Scientist: A phenylalanine on a helix of our target, a phosphotyrosine protein phosphatase I domain-containing protein, sits among the aliphatic side chains of the site. A nanobody is modelled against that patch.

The target sequence: MNKTTKLPTALFVCVHNAGRSQMAEAFFNRLAKGKANALSAGTAPADAIDPTMVEAMREVGIDISGNKPKALTPDMVGQADVVVTMGCGAEGVCPATFVETEEWGLADPRGKPLPEVRTIRDEIRARVVELLNKVEHGNRSTR

The starting nanobody: QVQLQESGGGLVQPGGSLRLSCAASGTDFRTSKMGWYRQAPGKERELVASIGVFGYTKYAESVEGRFTISRDNVKNTLYLQMNSLKPEDTAMYYCRDETRDSWGQGTQVTVSS

Here is the predicted structure of the unmutated complex.
Amino acid sequence: MNKTTKLPTALFVCVHNAGRSQMAEAFFNRLAKGKANALSAGTAPADAIDPTMVEAMREVGIDISGNKPKALTPDMVGQADVVVTMGCGAEGVCPATFVETEEWGLADPRGKPLPEVRTIRDEIRARVVELLNKVEHGNRSTR
Amino acid sequence: QVQLQESGGGLVQPGGSLRLSCAASGTDFRTSKMGWYRQAPGKERELVASIGVFGYTKYAESVEGRFTISRDNVKNTLYLQMNSLKPEDTAMYYCRDETRDSWGQGTQVTVSS
């Protein structure tokens, strides 16, 4: 392992770290296949991941039941090449950071029935694929 | 050792276009934030555009809407598409690996009628 080489790293942040950011982290790390890395955190983390989120992710072959919500730390921000915030403007306070930041204005899945959670899950997956494509290929288009 | 080599500069008339390239070697390009800088005679070097590891871009106000930064992480190449060029864009243009603080040798862009 080369000590001078780190993986491209994304940090996913929502309020509770019990739904959106957990799903994003899981999809990212699964789909990156070791070529990039993700972390997740909450600005006000919950005690546990919502069982409906666990079920929605199991439907697509990913088990997040063992994950624990955790608070955003400066060390996590320091590792990140991008910070992705997920609903913090509507639900709380967005973290202030010097790292490039992207907002995914995704609905809060807490308390929603599984079909609505599936919709949010699938949108997160699609956006993760787009992020990974950028790190693997760049933005080759010219205008 | 990181090496950055710019190309694509030249003489162009006002309103014209150029595309600068910067070939990177000796590093994992995917992990670097990259930027284009320029320096006109007698002036300080200034940021023109930057692009992050995940493709987030920033532009100097003076070039926004006219210049486009992009990267090809398969070819390890950074680009700057420069449209609607003006005489005040005349400068030596430098590629920078912002993460490793490495600079290229520069390529001259001259916009003159």

How do they meet?

Colleague: All structures and binding outcomes here come from computational prediction, and none from an experiment. Numbering runs sequentially along each chain, without an antibody scheme. Your phenylalanine is the target's F28. The binder's F54, in CDR2, nestles against it and the target's P8, T9, A10, D81, V82, L131 and V135. CDR1 lies by the target's P8 and K35, while binder framework residues R71 to V74 run along the target's K134 to R140.

Scientist: What does the binder mutation G52N do in CDR2?

Colleague: It is predicted to strengthen binding. Glycine makes no lasting contact, whereas asparagine hydrogen-bonds to the backbone of the target's D81. That bond probably outweighs the contact lost between the binder's T31 and the target's P8. This mutant becomes the template, the best design so far, on which further mutations are made and judged.

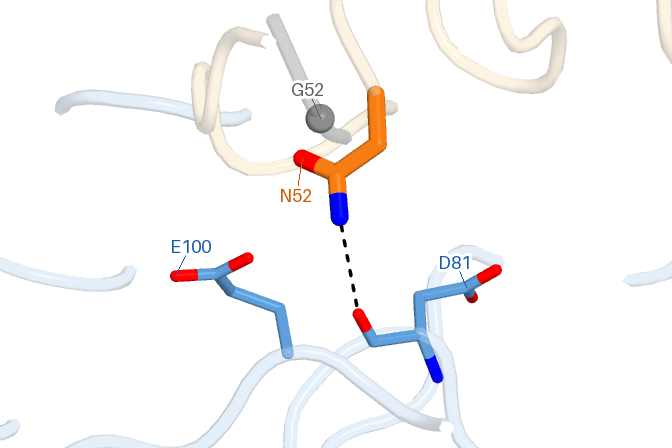
G52N near the target's D81 and E100, with the old side chain in gray, the new in orange and target residues in blue. Each close-up shows one of several predicted models, with close polar atoms joined by dashes; some don't hold up in repeat predictions, and the text doesn't count them.

Scientist: What about Y56F, further along CDR2?

Colleague: Predicted binding is essentially unchanged, so the template stays. Tyrosine rests against the target's V82 and E100 and hydrogen-bonds to E102. Phenylalanine touches the same residues without that bond, which suggests the hydroxyl is dispensable.

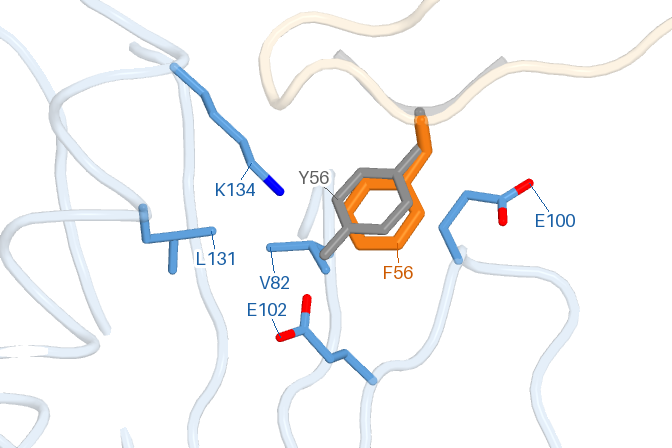
Y56F beside the target's V82, E100 and E102.

Scientist: And F54D?

Colleague: That is predicted to weaken binding greatly. Phenylalanine fills the patch around the target's F28, V82, L131 and V135, but with aspartate the nanobody cannot be placed reliably, so there are no new contacts to read. A small, charged group presumably suits this greasy surface poorly.

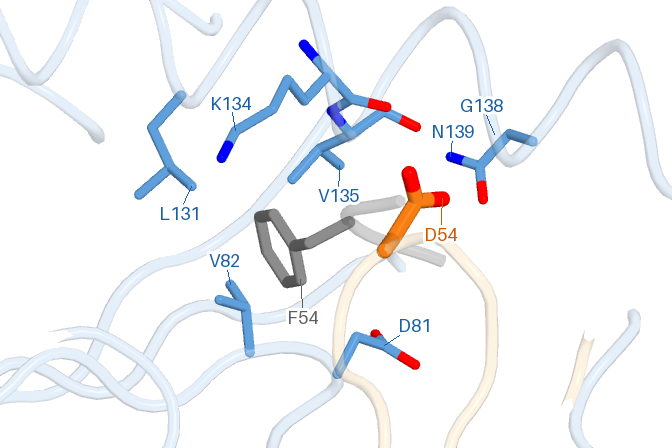
F54D with the target's D81, V82, L131 and V135.

Scientist: How does Y56K fare?

Colleague: Binding is predicted to stay about level, and tyrosine is kept. Lysine still lies along the target's V82 and E100, and a salt bridge to E102 replaces the hydrogen bond. It looks like an even trade.

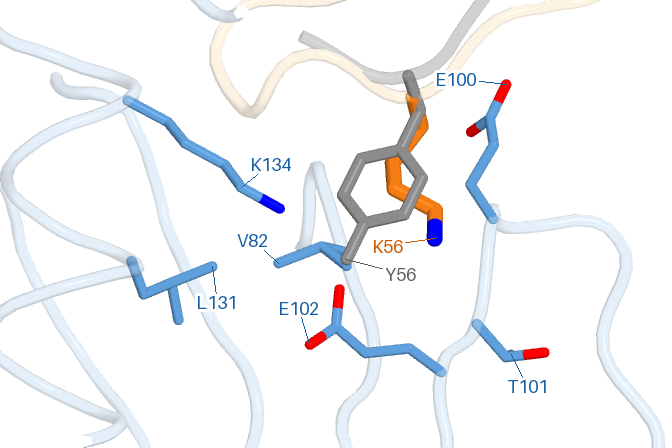
Y56K among the target's V82, E100, E102 and K134.

Scientist: What happens with R30Y, in CDR1?

Colleague: The mutation is predicted to strengthen binding. In the template, arginine only grazes the target's P8, K35, V135 and E136. Tyrosine settles against P8, K35 and V135 and hydrogen-bonds to the K35 backbone, its flat ring apparently suiting those hydrocarbon surfaces. The template is now G52N+R30Y.

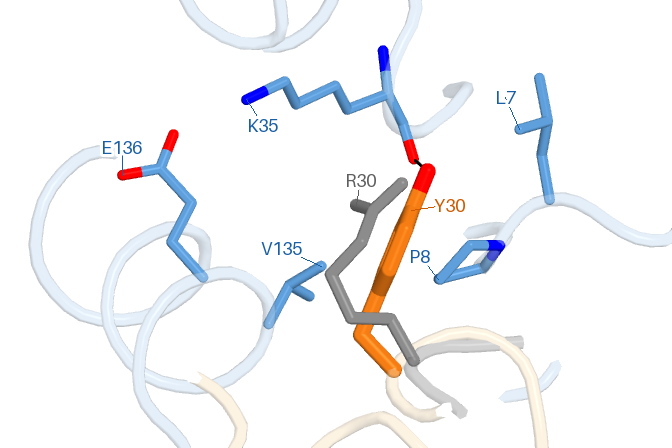
R30Y near the target's P8, K35, V135 and E136.

Scientist: Suppose we remove a side chain, with Y56G?

Colleague: That is predicted to weaken binding. The contacts with the target's V82 and E102 go, and glycine merely brushes E100. The binder's N52 gains a hydrogen bond to E100, but this seems not to make up for the uncovered surface.

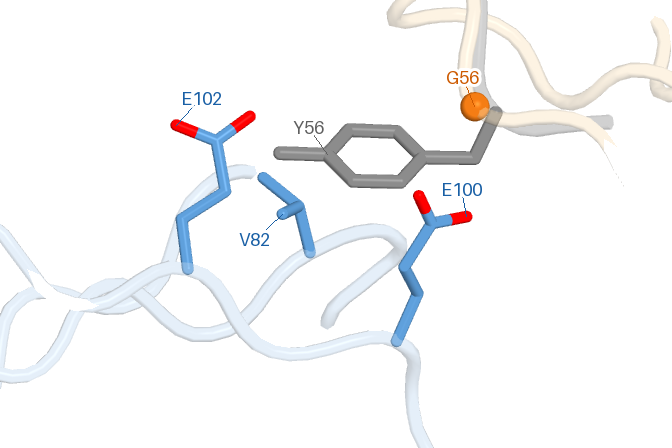
Y56G by the target's V82, E100 and E102.

Scientist: What does T31Y do in CDR1?

Colleague: It is predicted to weaken binding sharply. Threonine skims the target's K6 and P8. Tyrosine presses against P8, but the binder's Y30 loses its hydrogen bond to the target's K35. The added bulk may disturb how the loop sits.

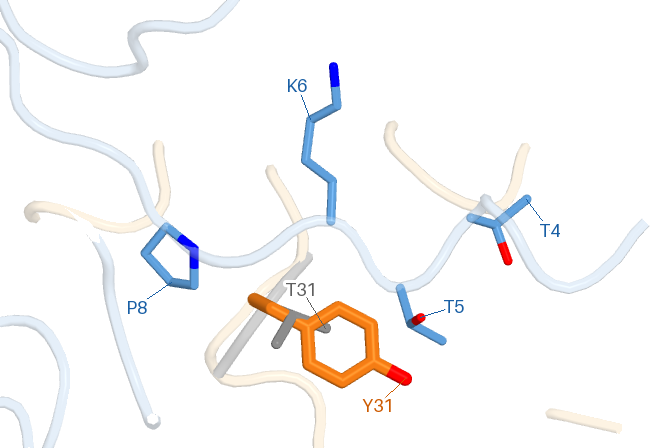
T31Y alongside the target's T5, K6 and P8.

Scientist: And Y56K on the template that carries Y30?

Colleague: Again, predicted binding hardly moves, and the template stands. Lysine keeps tyrosine's contact with the target's E100 and forms a salt bridge with E102. Here it leaves V82 and comes near the positive K134, which may offset any gain.

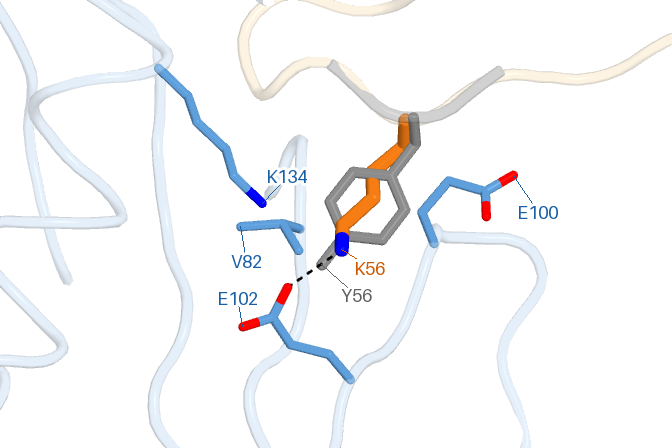
Y56K with the target's V82, E100, E102 and K134.

Scientist: What about V53L, in CDR2?

Colleague: The mutation is predicted to weaken binding. Valine and leucine both lean on the target's P8 and D81, so the contacts don't explain the difference.

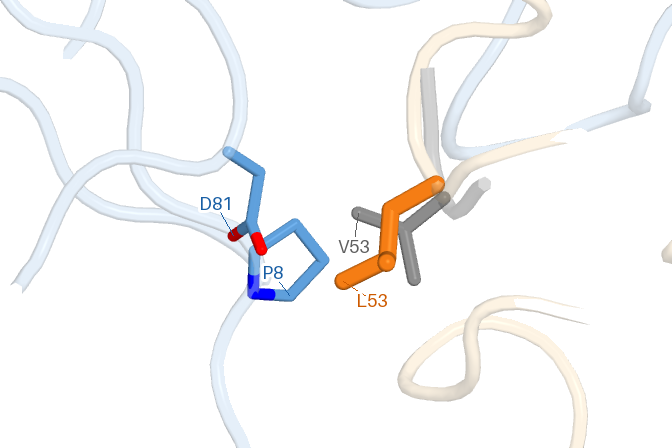
V53L against the target's P8 and D81.

Scientist: How does Y30W compare?

Colleague: It is predicted to weaken binding. Tryptophan covers the target's P8, K35 and V135 as tyrosine does, but lacks the hydrogen bond to the K35 backbone. Ring contact alone appears insufficient to match tyrosine.

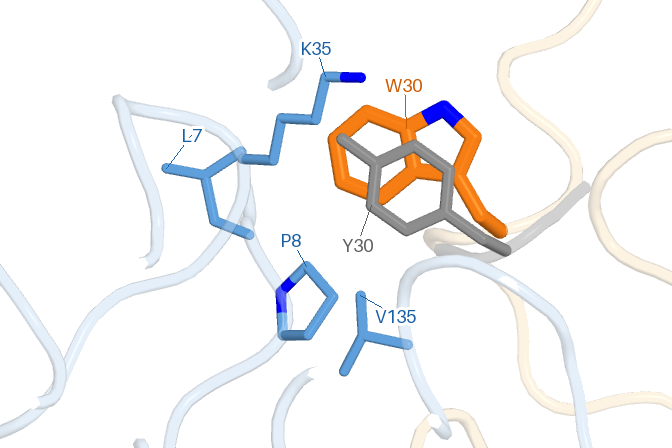
Y30W beside the target's P8, K35 and V135.

Scientist: And Y30Q?

Colleague: Glutamine is predicted to weaken binding a great deal. Tyrosine's close fit and hydrogen bond give way to glancing contact with the target's P8, K35, V135 and E136. The binder's T31 moves against P8, but that seems a poor substitute.

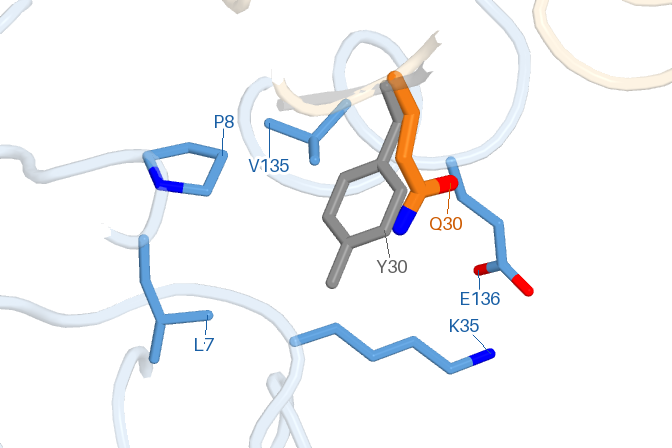
Y30Q near the target's P8, K35, V135 and E136.

Scientist: What comes of I51H, at the start of CDR2?

Colleague: It is predicted to weaken binding severely. Isoleucine hardly reaches the target's N139, while histidine hydrogen-bonds to it. However, the binder's N73 loses its contact with the target's G138, and the binder's V74 loses H137. The new bond may come at the cost of the framework's fit.

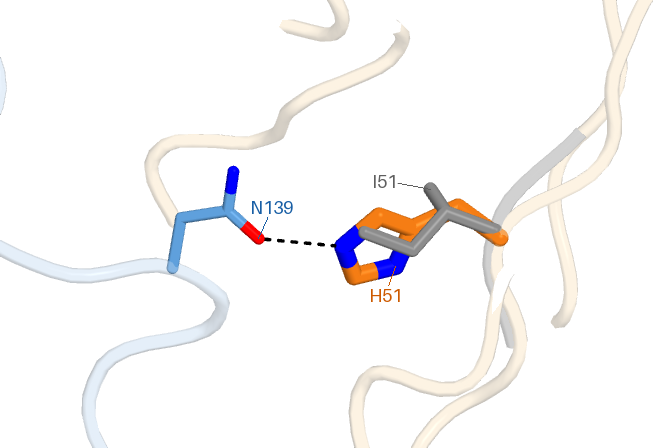
I51H next to the target's N139.

Scientist: What about another ring, with Y30H?

Colleague: This mutant is predicted to weaken binding. Histidine only brushes the target's P8, K35 and V135, and tyrosine's hydrogen bond is gone. The smaller, more polar ring probably cannot span the same surface.

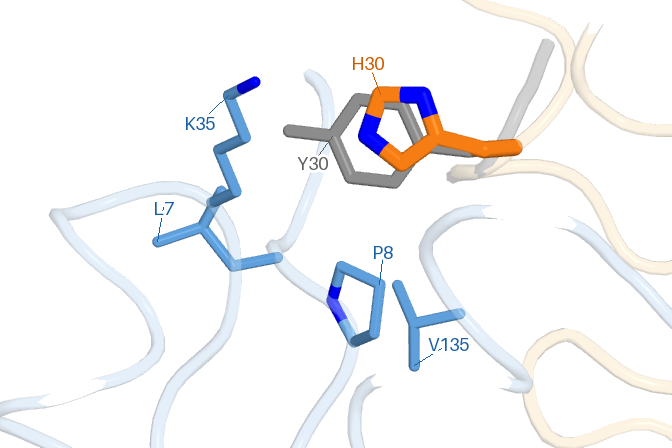
Y30H by the target's P8, K35 and V135.

Scientist: And V53F?

Colleague: Phenylalanine here is predicted to weaken binding markedly. It meets the target's P8 and D81 as valine does, but the binder's Y30 loses its bond to the target's K35. Taken with leucine, this suggests limited room, with larger side chains costing more.

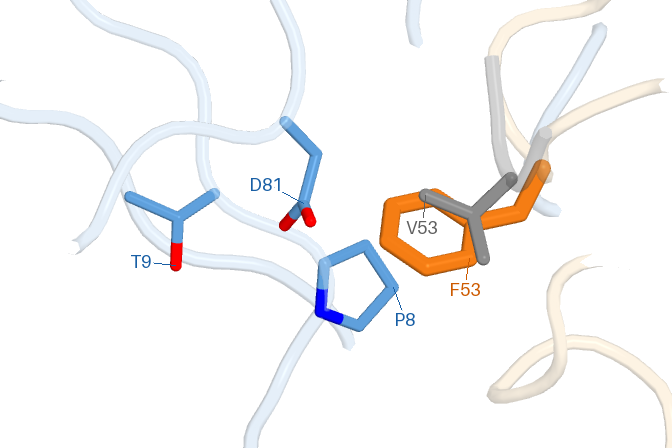
V53F with the target's P8, T9 and D81.

Scientist: What does N52Q do?

Colleague: It is predicted to weaken binding. Asparagine's bond to the backbone of the target's D81 disappears, and glutamine finds no stable partner, although the binder's T31 gains contact with the target's P8. The extra methylene likely puts the amide out of position.

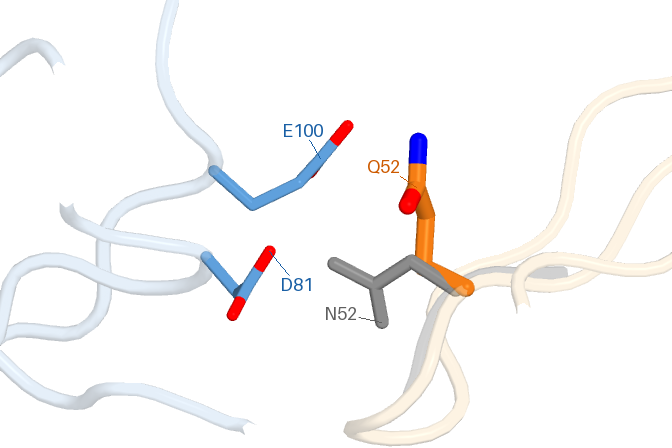
N52Q near the target's D81 and E100.

Scientist: How about Y56E?

Colleague: Glutamate is predicted to weaken binding substantially. It still touches the target's E100, but leaves V82 and puts a negative charge by E102, where tyrosine makes a hydrogen bond. The binder's Y30 also loses its bond to the target's K35. Since lysine is tolerated here, repulsion is a likely cause.

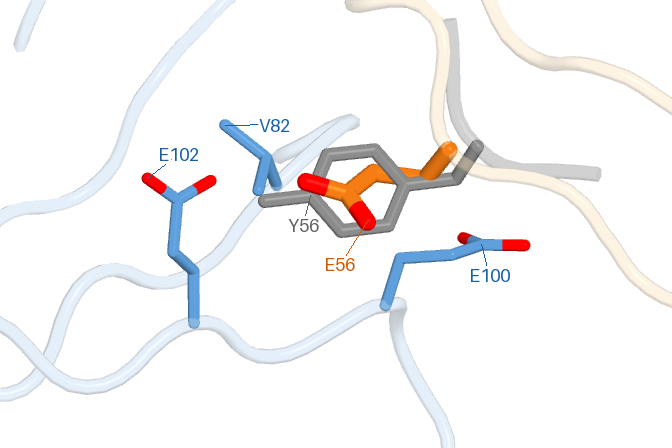
Y56E beside the target's V82, E100 and E102.

Scientist: And N52F?

Colleague: That is predicted to weaken binding considerably. The ring lies against the target's E100 but cannot make asparagine's hydrogen bond to the D81 backbone. A bulky, nonpolar group seems ill suited to this polar spot.

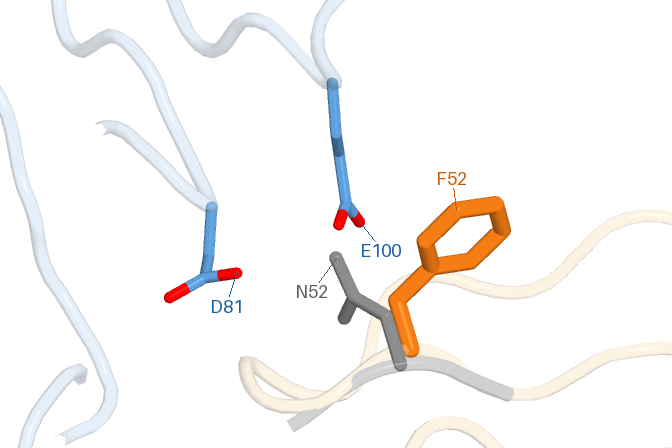
N52F by the target's D81 and E100.

Scientist: What happens with G55L, in CDR2?

Colleague: Leucine is predicted to strengthen binding. Glycine scarcely meets the target's N139, whereas leucine reaches K134, G138 and N139, probably filling unused space. The binder's T31 and V74 also gain contact with the target's P8 and R140, respectively. This mutant becomes the template.

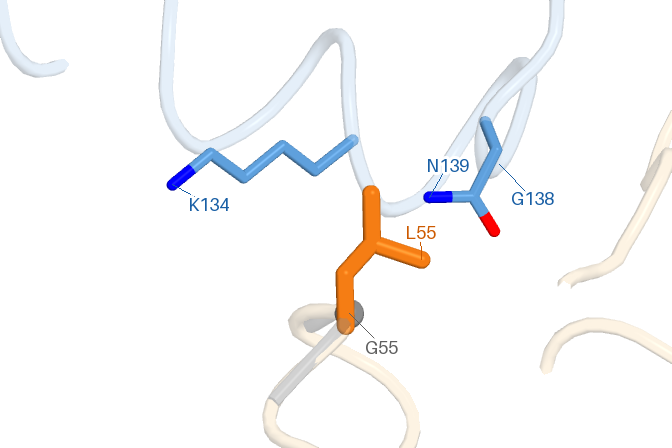
G55L against the target's K134, G138 and N139.

Scientist: Which design comes out best overall?

Colleague: R30Y+G52N+G55L. Together these mutations are predicted to strengthen binding greatly over the start, and the interface is modelled with confidence.

Its sequence: QVQLQESGGGLVQPGGSLRLSCAASGTDFYTSKMGWYRQAPGKERELVASINVFLYTKYAESVEGRFTISRDNVKNTLYLQMNSLKPEDTAMYYCRDETRDSWGQGTQVTVSS

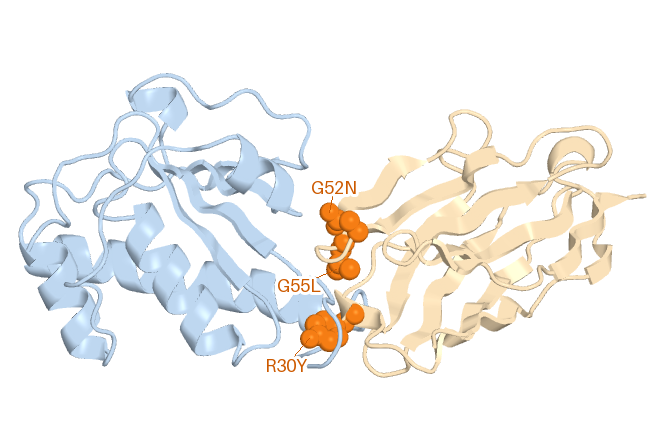
The whole final complex, with the target in pale blue, the binder in pale orange and side chains that differ from the start as orange spheres.

Scientist: So what does this target want from a binder?

Colleague: The predictions favor a large hydrophobic side chain like the binder's F54 in the patch around the target's F28, V82, L131 and V135. Around it, they favor tyrosine at binder position 30 for both ring contact and a bond to the target's K35 backbone, asparagine at 52 to reach the target's D81 backbone, and leucine at 55 against the target's K134, G138 and N139. Binder position 56 accepts tyrosine, phenylalanine or lysine beside the target's E100 and E102. The binder's R71 and N73 add backbone hydrogen bonds to the target's N139 and H137, though no mutant tests them directly.

The predictions disfavor acidic residues at binder positions 54 and 56, glycine at 56, histidine at 51, and larger replacements for T31, N52 or V53. They favor new contacts that leave the existing hydrogen bonds and the framework's fit intact.